# Shaping a minibinder against a speckle-type BTB/POZ protein

The starting design was an 83-residue minibinder with four strands and two helices, set against a speckle-type BTB/POZ protein from Myotis, possibly a single domain of it. All structures and changes in binding described here were predicted by computation, and none was checked by experiment.

Target sequence: MQWSRTKSRIEIIDMEPGVFNEMMCFIYTEKAPNLDKMVDGLLAAADKYALELLKVMCEEALCRHLSEENAAEMLTLADLHRADQLKPQAVDFINSHAEDILETEEWQAMVGSHPHLVAANSPQSLT

Starting binder: ERRRFRLLFELRFRGGYAVYILEDDDGVITIHAYDERTGTVEEYRDFFSDLARRFRRRDRRGGRARRALLRLVRFLRRELRAQ

A model of the two together, with the target as the first chain:
Amino acid sequence: MQWSRTKSRIEIIDMEPGVFNEMMCFIYTEKAPNLDKMVDGLLAAADKYALELLKVMCEEALCRHLSEENAAEMLTLADLHRADQLKPQAVDFINSHAEDILETEEWQAMVGSHPHLVAANSPQSLT
Amino acid sequence: ERRRFRLLFELRFRGGYAVYILEDDDGVITIHAYDERTGTVEEYRDFFSDLARRFRRRDRRGGRARRALLRLVRFLRRELRAQ
Repeated sequence: MQWSRTKSRIEIIDMEPGVFNEMMCFIYTEKAPNLDKMVDGLLAAADKYALELLKVMCEEALCRHLSEENAAEMLTLADLHRADQLKPQAVDFINSHAEDILETEEWQAMVGSHPHLVAANSPQSLT
Repeated sequence: ERRRFRLLFELRFRGGYAVYILEDDDGVITIHAYDERTGTVEEYRDFFSDLARRFRRRDRRGGRARRALLRLVRFLRRELRAQ
């Protein structure tokens, strides 16, 4: 690669500086000590730059924090970043807590913005 | 200081934050961060050496850091061109 003789300026518009610093730590050490503080941004970066181990680490952290308040958001993030570890966990959590989740503002927002996730992953009503 | 530095990358973030990745004559990677909003300059001289020491990694002359940066830079440049 002739990077020393070519344009060296790169505009980074979709990543916060703190996320970049953590990603640099990871590519050097395979550790991300501040992952929990920036997990959403780090997941996006790991997906974008094909850092699979970092991506799995982010997904595991998100799974540990699944709640009725954030489950719809987690499913949306999993779909956006192709987070194959997080997505089934979010679906299972939603199905297990359907009565409490379907009335949340987060779920209603997901219905409006990501109807394909609602159709494929909605808790089924069984009488 | 008599050391010569080659600019490898200038990474520009939103809000005037910039990161400069430099290589000296010995192949050691240094990282400088500048925040236009505060006017502060943070020098992370031996950034990867400090990480190597803290996490017990060997990286003589910055070879590991350089290879890791080359992988990341390949992705960054592809994203820039796709824009």

The binder's first strand paired with the target's backbone at Ser8, Ile10 and Ile12. Its first helix leaned on target Tyr28, while its second ran across target Ile27, Met24 and Tyr49 toward Ile10. Each step applied mutations to the template, meaning the best design up to that point, and was judged against it.

## Step 1: Tyr44Phe

Binder Tyr44, in the fourth strand, had no consistent contact with the target. Tyr44Phe was predicted to favor binding and entered the template. The new ring rested against target Asn21. Without a hydroxyl, it probably cost less to shield from water at the interface.

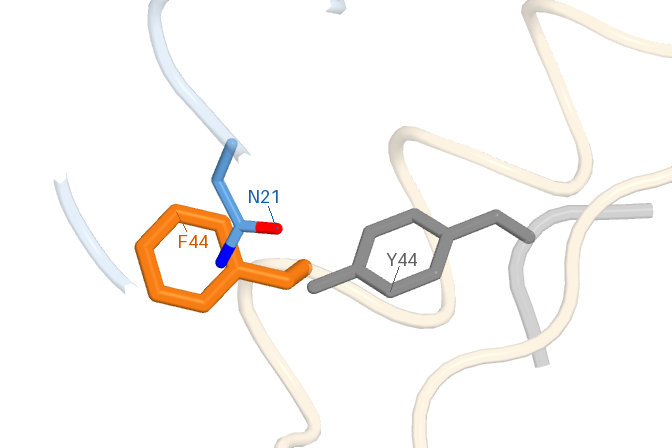
Tyr44Phe near target Asn21, with the old binder overlaid on the new pose, the old side chain gray, the new one orange and target residues blue. Here and below, any dashes link polar atoms that lie close in one sampled model; the text goes by what most predictions agree on, which may be fewer bonds.

## Step 2: Phe9Leu

Binder Phe9, in the first strand, lay against target Ile10. The binder carrying Phe9Leu fell far short of the template in predicted binding. It could not be placed reliably on the target, which suggests that a smaller aliphatic group was a poor substitute for the ring.

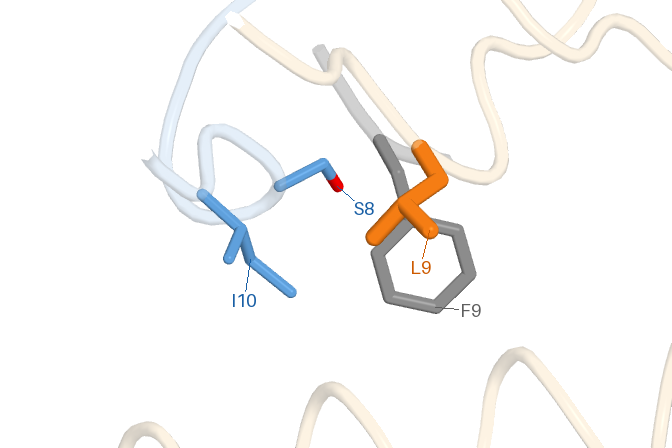
Phe9Leu with target Ser8 and Ile10.

## Step 3: Phe9Trp/Glu10Gln/Arg12Tyr

Besides Phe9, this step changed two of the binder's strand-pairing residues: Glu10, which formed a salt bridge with target Arg9, and Arg12, which touched target Arg9 and Glu11. The predicted grip loosened sharply. No dependable pose emerged, and the effects of added bulk and lost charge could not be separated.

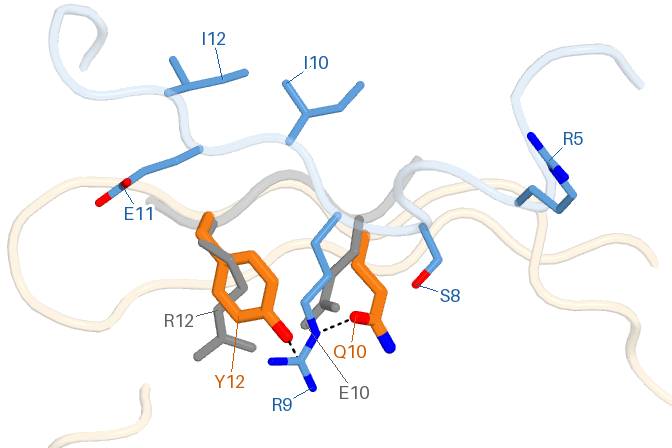
Arg12Tyr and Glu10Gln beside the target stretch from Ser8 to Ile12.

## Step 4: Leu8Tyr

Binder Leu8, in the first strand, only grazed target Ser8. Leu8Tyr was predicted to be strongly unfavorable for binding. The model found no convincing placement, a result that so marginal a contact did not explain.

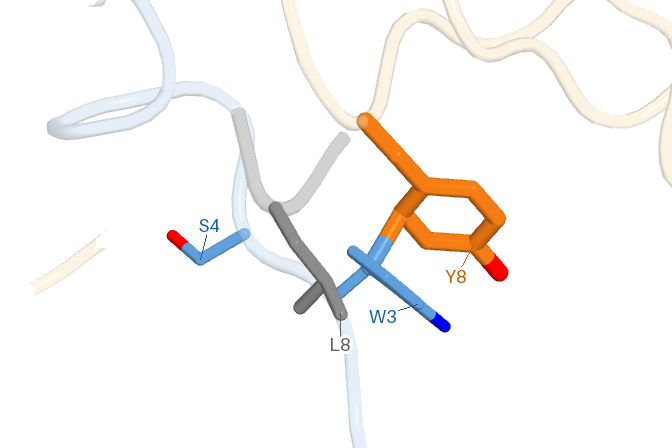
Leu8Tyr with target Trp3 and Ser4.

## Step 5: Gln83Asn

Gln83, the binder's last residue, touched target Ile10 and hydrogen-bonded to the backbone of target Glu11. The Gln83Asn binder underperformed the template in predicted binding. Asn83 held no lasting contact, and binder Phe44 also left target Asn21. The shorter amide probably could not reach the target strand.

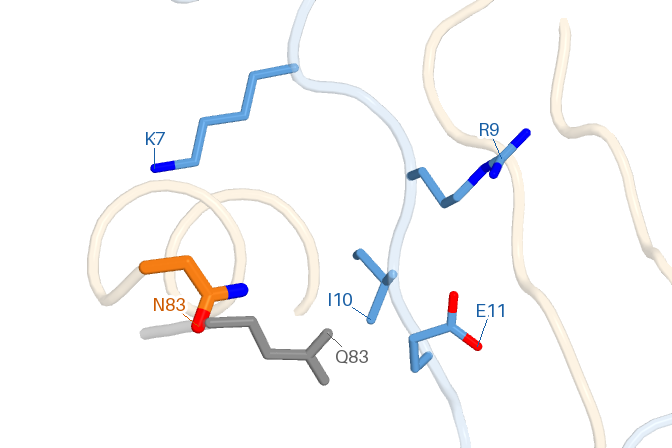
Gln83Asn near target Ile10 and Glu11.

## Step 6: Leu76Val

Binder Leu76 reached from the second helix to target Ile10. With Leu76Val, the modelled hold on the target weakened greatly. The pose became uncertain. Valine is shorter and branches next to the backbone, so it may have suited both the contact and the helix less well.

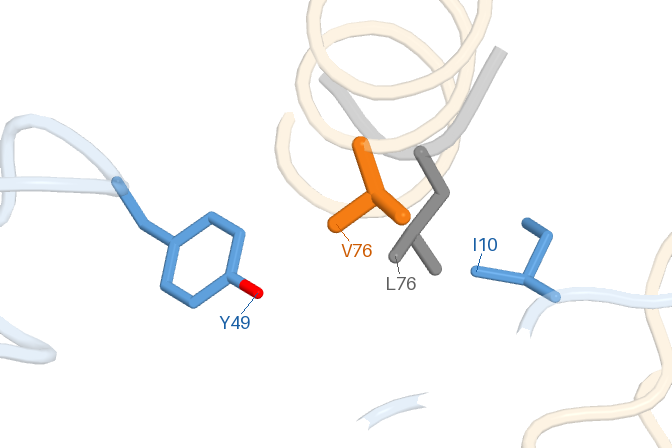
Leu76Val with target Ile10 and Tyr49.

## Step 7: Ala65Val

Binder Ala65, earlier in the same helix, touched target Tyr28. Ala65Val was computed to be favorable for binding and was kept. Val65 still met Tyr28. Binder Leu69 gained target Ile27 and binder Leu76 gained target Tyr49, while binder Phe55 lost Tyr28. The extra nonpolar bulk seems to have seated the helix more snugly.

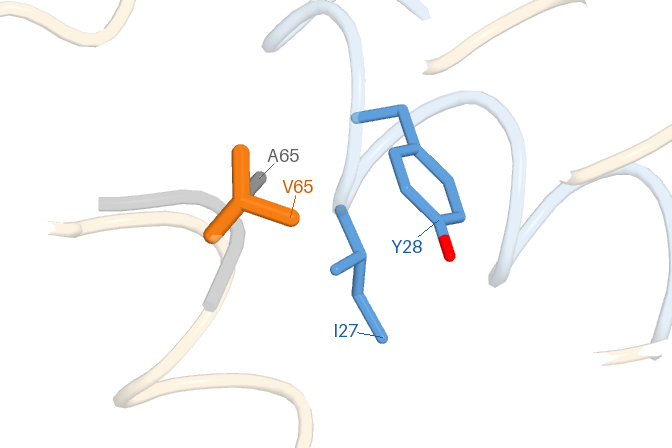
Ala65Val with target Ile27 and Tyr28.

## Step 8: Ile31Met/Leu72Ile/Leu76Gln

Binder Ile31, in the third strand, touched target Met24. In the second helix, Leu72 met target Met24 and Tyr49, and Leu76 met target Ile10 and Tyr49. The triple mutant was predicted to bind far less well than the template.

The pose shifted. Met31 kept target Met24, Ile72 met target Phe20, Met23 and Tyr49, and Gln76 hydrogen-bonded to target Asp14 and Tyr49. Other contacts formed too, but binder Phe9 left target Ile10 and binder Tyr17 lost its hydrogen bond to target Asn21. The new interactions apparently did not repay the rearrangement, though no one mutation could be blamed.

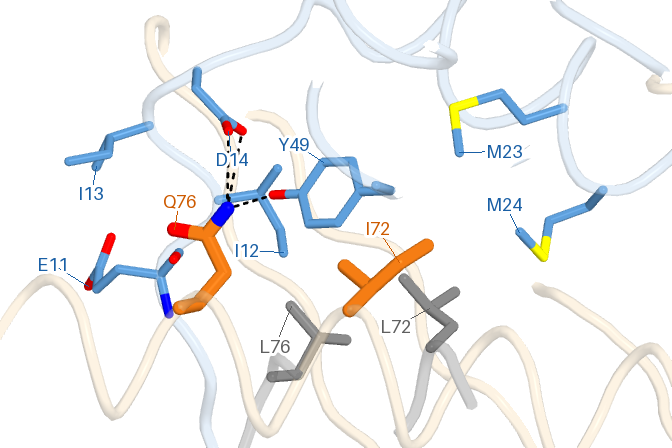
Leu76Gln and Leu72Ile near target Asp14, Met23, Met24 and Tyr49, with the old binder overlaid on the new pose.

## Step 9: Leu11Ile/Arg12Lys/Glu79Asp

Binder Leu11 touched target Ile10 and Phe20, Arg12 paired with the target strand, and Glu79, in the second helix, lay against target Ile10. The variant's computed grip slackened severely. No trustworthy pose remained. Each mutation preserved chemical class, so shape or reach presumably mattered at one or more of these sites.

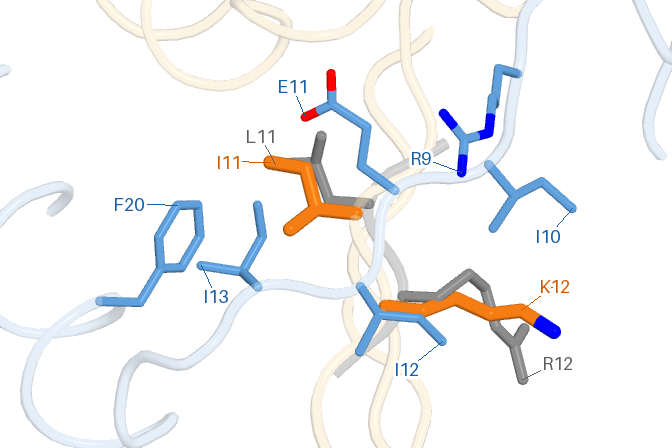
Arg12Lys and Leu11Ile with target Arg9, Ile10, Glu11 and Phe20.

## Step 10: Glu79Gln

Binder Glu79 touched target Ile10 and, in the starting design, had formed a salt bridge with target Lys48. Glu79Gln was predicted to be highly unfavorable for binding. Gln79 kept Ile10, and binder Phe13 gained target Met15. These contacts did not account for the drop, but losing a negative charge near Lys48 might.

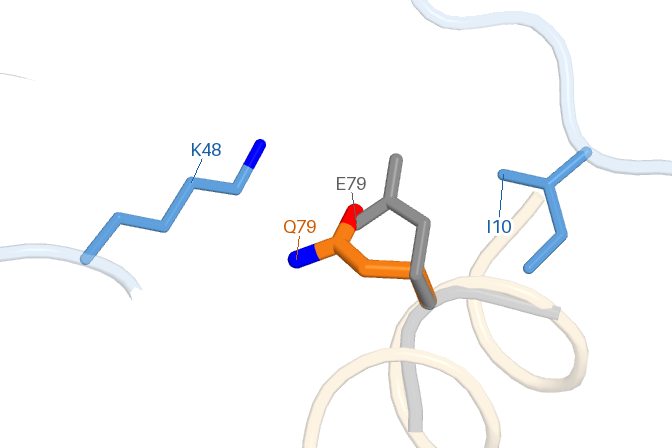
Glu79Gln with target Ile10 and Lys48.

## Step 11: Phe13Leu/Leu80Val

Binder Phe13, in the first strand, sat among target Ile12, Glu16, Pro17 and Phe20, while Leu80, late in the second helix, covered target Lys7, Ser8 and Ile10. The double mutant trailed the template badly in predicted binding. Its position was unresolved. Both side chains had shrunk, and either could have left a gap.

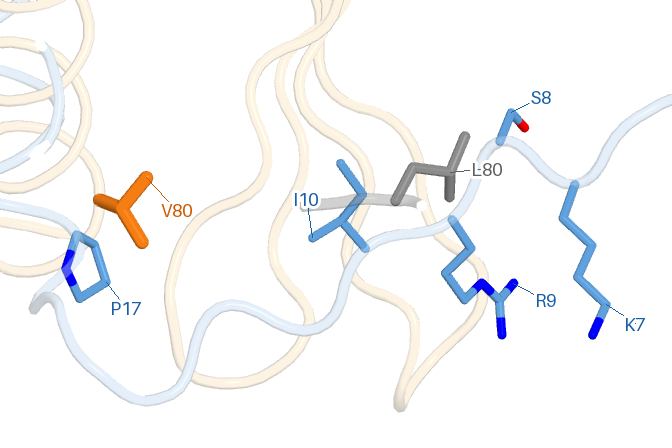
Leu80Val near target Lys7, Ser8 and Ile10, with the variant overlaid on the earlier design's pose.

## Step 12: Tyr17Phe

Binder Tyr17, in the second strand, rested on target Pro17 and hydrogen-bonded to target Asn21. The predicted grip of the Tyr17Phe variant loosened considerably. Phe17 kept Pro17 but lost the hydrogen bond, and binder Phe13 picked up target Met15. That bond may have mattered with the neighboring side chains this template had.

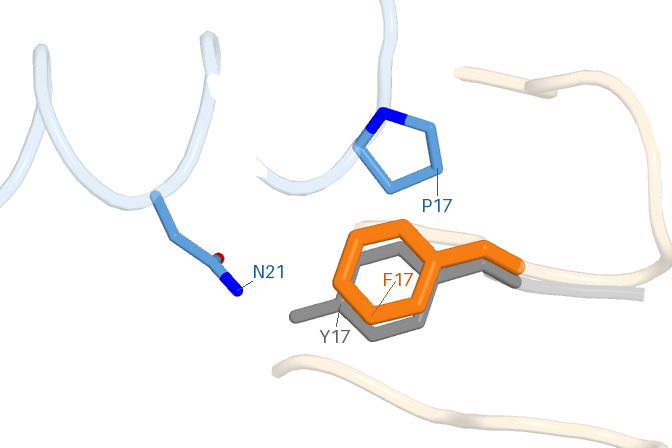
Tyr17Phe with target Pro17 and Asn21.

## Step 13: Phe9Gly/Glu10Asp

Binder Phe9 covered target Ile10, and Glu10 combined strand pairing with a salt bridge to target Arg9. Phe9Gly/Glu10Asp was computed to be very unfavorable for binding. No reliable pose was found. Glycine was the likelier cause, since it removes the ring and makes a strand more flexible, but it was not tested alone.

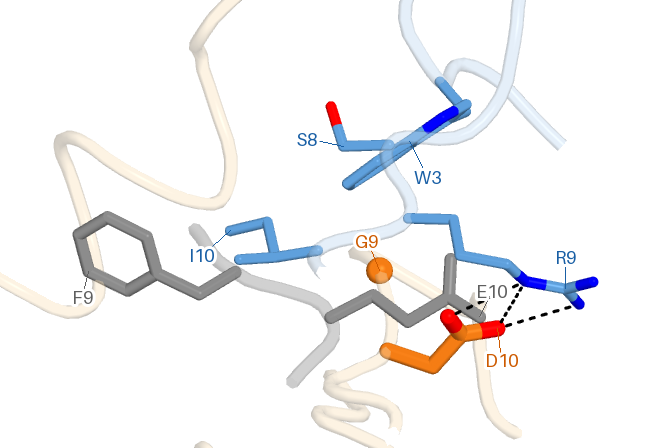
Glu10Asp and Phe9Gly with target Ser8, Arg9 and Ile10.

## Step 14: Leu72Tyr/Gln83Tyr

Binder Leu72 touched target Met24 and Tyr49, and Gln83 met target Ile10 and the Glu11 backbone. The binder with both tyrosines was predicted to perform far worse than the template. It had no well-defined placement. Crowding at position 72 or loss of the terminal amide could have been responsible.

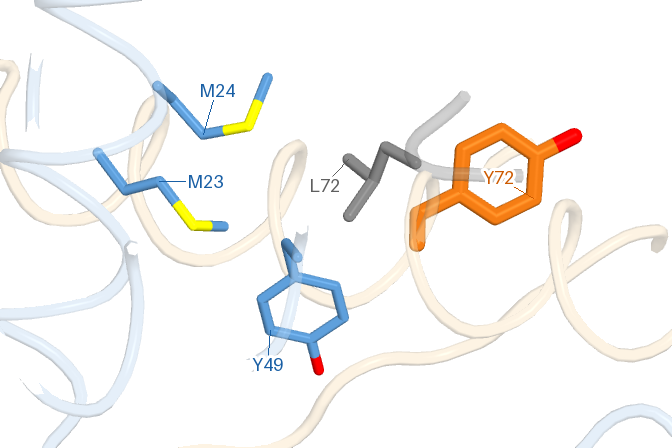
Leu72Tyr near target Met23, Met24 and Tyr49, with the variant overlaid on the earlier design's pose.

## Step 15: Ala68Arg/Phe75Thr

In the binder's second helix, Ala68 touched target Ile27, and Phe75 touched target Tyr49 and Ala50. The modelled grip tightened, and both mutations joined the template. Arg68 stretched along target Phe26, Ile27 and Leu51 and formed a salt bridge with target Glu30, while Thr75 met target Lys48 and Tyr49. Arginine's long stem and charged tip plausibly suited this nonpolar patch with an acidic rim, although the gain belonged to the pair.

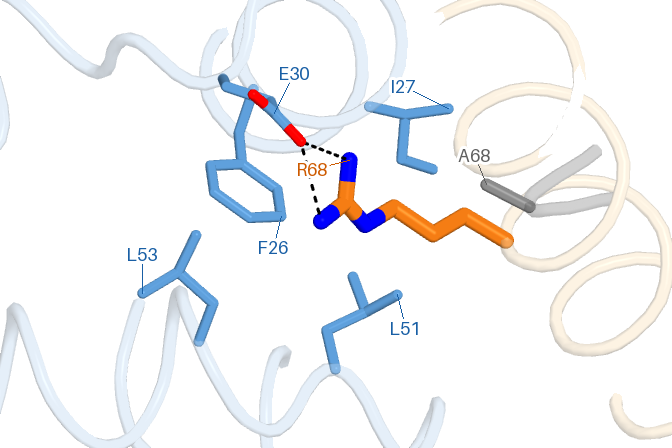
Ala68Arg with target Phe26, Ile27, Glu30 and Leu51.

## Step 16: Leu76Ile

Binder Leu76 bridged target Ile10 and Tyr49. Leu76Ile was predicted to be deeply unfavorable for binding. As with valine, no credible pose resulted. Isoleucine matches leucine in size, so the site appeared to need leucine's shape as well as its nonpolar bulk.

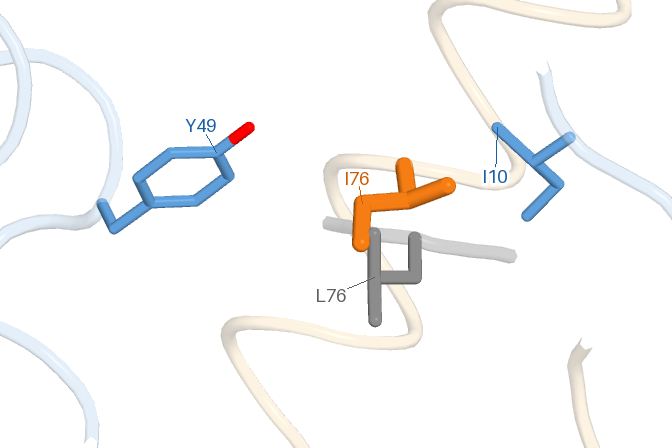
Leu76Ile with target Ile10 and Tyr49.

## Step 17: Glu10Asp/Tyr17Phe/Glu42Arg

Binder Glu10 paired with the target strand and touched target Arg9, by now without a salt bridge. Tyr17 touched target Pro17, and both it and Glu42, in the fourth strand, hydrogen-bonded to target Asn21. The triple mutant outperformed the template in predicted binding and replaced it.

Asp10 kept the pairing and restored the salt bridge, Phe17 met target Pro17 and Phe20, and Arg42 only brushed Asn21. Binder Arg12 lost target Glu11. Tyr17Phe had fared poorly alone on an earlier template, so its effect seemed to depend on its surroundings. Perhaps the hydroxyl became dispensable once position 42 also let go of Asn21.

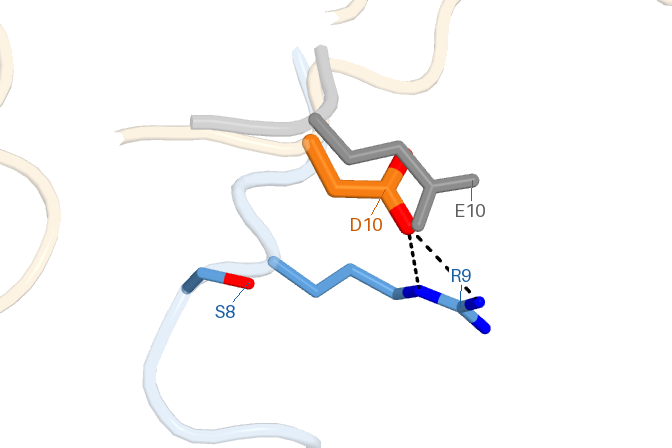
Glu10Asp with target Ser8 and Arg9.

## Step 18: Leu22Phe/Ile29Pro/Ala33Thr

Binder Leu22, in the second strand, had no regular target contact, while Ile29 and Ala33, in the third, skimmed target Tyr28 and Asn21 respectively. The predicted grip loosened. The new residues stayed just as peripheral, and binder Phe13 gained target Glu16. The contacts offered no explanation, though proline may have disturbed the binder's sheet.

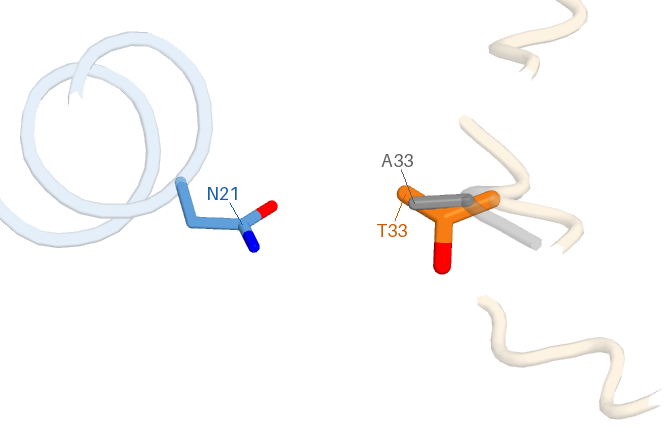
Ala33Thr with target Asn21.

## Step 19: Ile31Val/Phe47Leu/Glu79Gln

Binder Ile31 touched target Phe20 and Met24, and Phe47, in the first helix, had no persistent target contact. Glu79 met target Ile10 and formed a salt bridge with target Lys48. The combination was computed to be strongly unfavorable for binding.

Val31 kept only Met24, Leu47 remained out of contact, and Gln79 gave up Ile10 and held Lys48 by a hydrogen bond alone. Binder Arg71 also left target Ala50. Glu79Gln probably contributed, given its result in step 10.

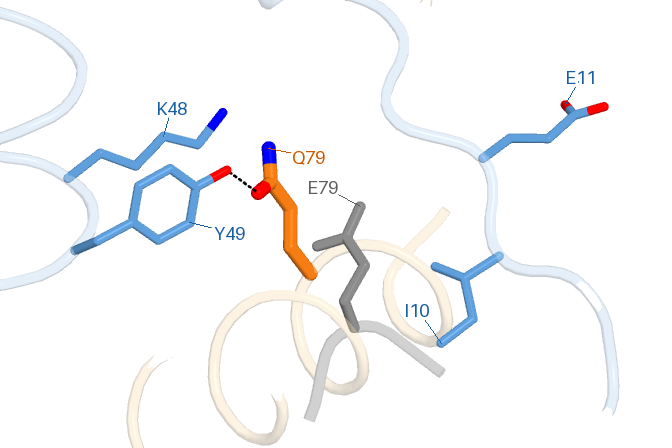
Glu79Gln with target Ile10, Glu11, Lys48 and Tyr49.

## The final design

The best design came from step 17 and carried Glu10Asp/Tyr17Phe/Glu42Arg/Tyr44Phe/Ala65Val/Ala68Arg/Phe75Thr. It was predicted to bind far better than the starting design, with a confidently modelled interface.

Final binder: ERRRFRLLFDLRFRGGFAVYILEDDDGVITIHAYDERTGTVREFRDFFSDLARRFRRRDRRGGRVRRRLLRLVRTLRRELRAQ

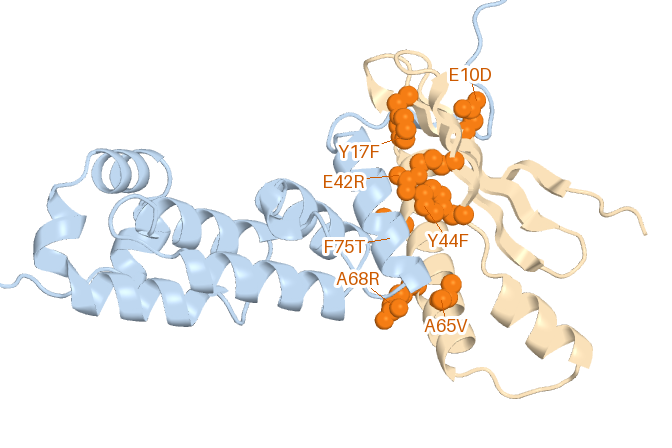
The whole final complex, with the target pale blue, the binder pale orange and side chains that differ from the start as orange spheres.

## What this target wants from a binder

The predictions favored a binder strand paired with target Ser8 to Ile12, with an acid at binder position 10 facing target Arg9. Around target Ile10 they favored binder Phe9, Leu11, Leu76 and Leu80, with Gln83 long enough to reach the target's Glu11 backbone.

On the target's helical face, the preferred cover was nonpolar: binder Phe13 and Phe17 at target Pro17 and Phe20, Ile31 and Phe44 at target Met24, and Val65 and Leu69 at target Ile27 and Tyr28. Binder Leu72, Thr75 and Leu76 lined target Tyr49. At the edges, the best model matched charges, setting binder Arg64 and Arg68 against target Glu30 and binder Glu79 against target Lys48.

The predictions argued against replacing binder Phe9 or Leu76, even conservatively, and against neutralizing Glu79, shortening Gln83 or placing tyrosine at position 8. Phenylalanine at binder position 17 was favored only in combination, so it should be judged together with its neighbors.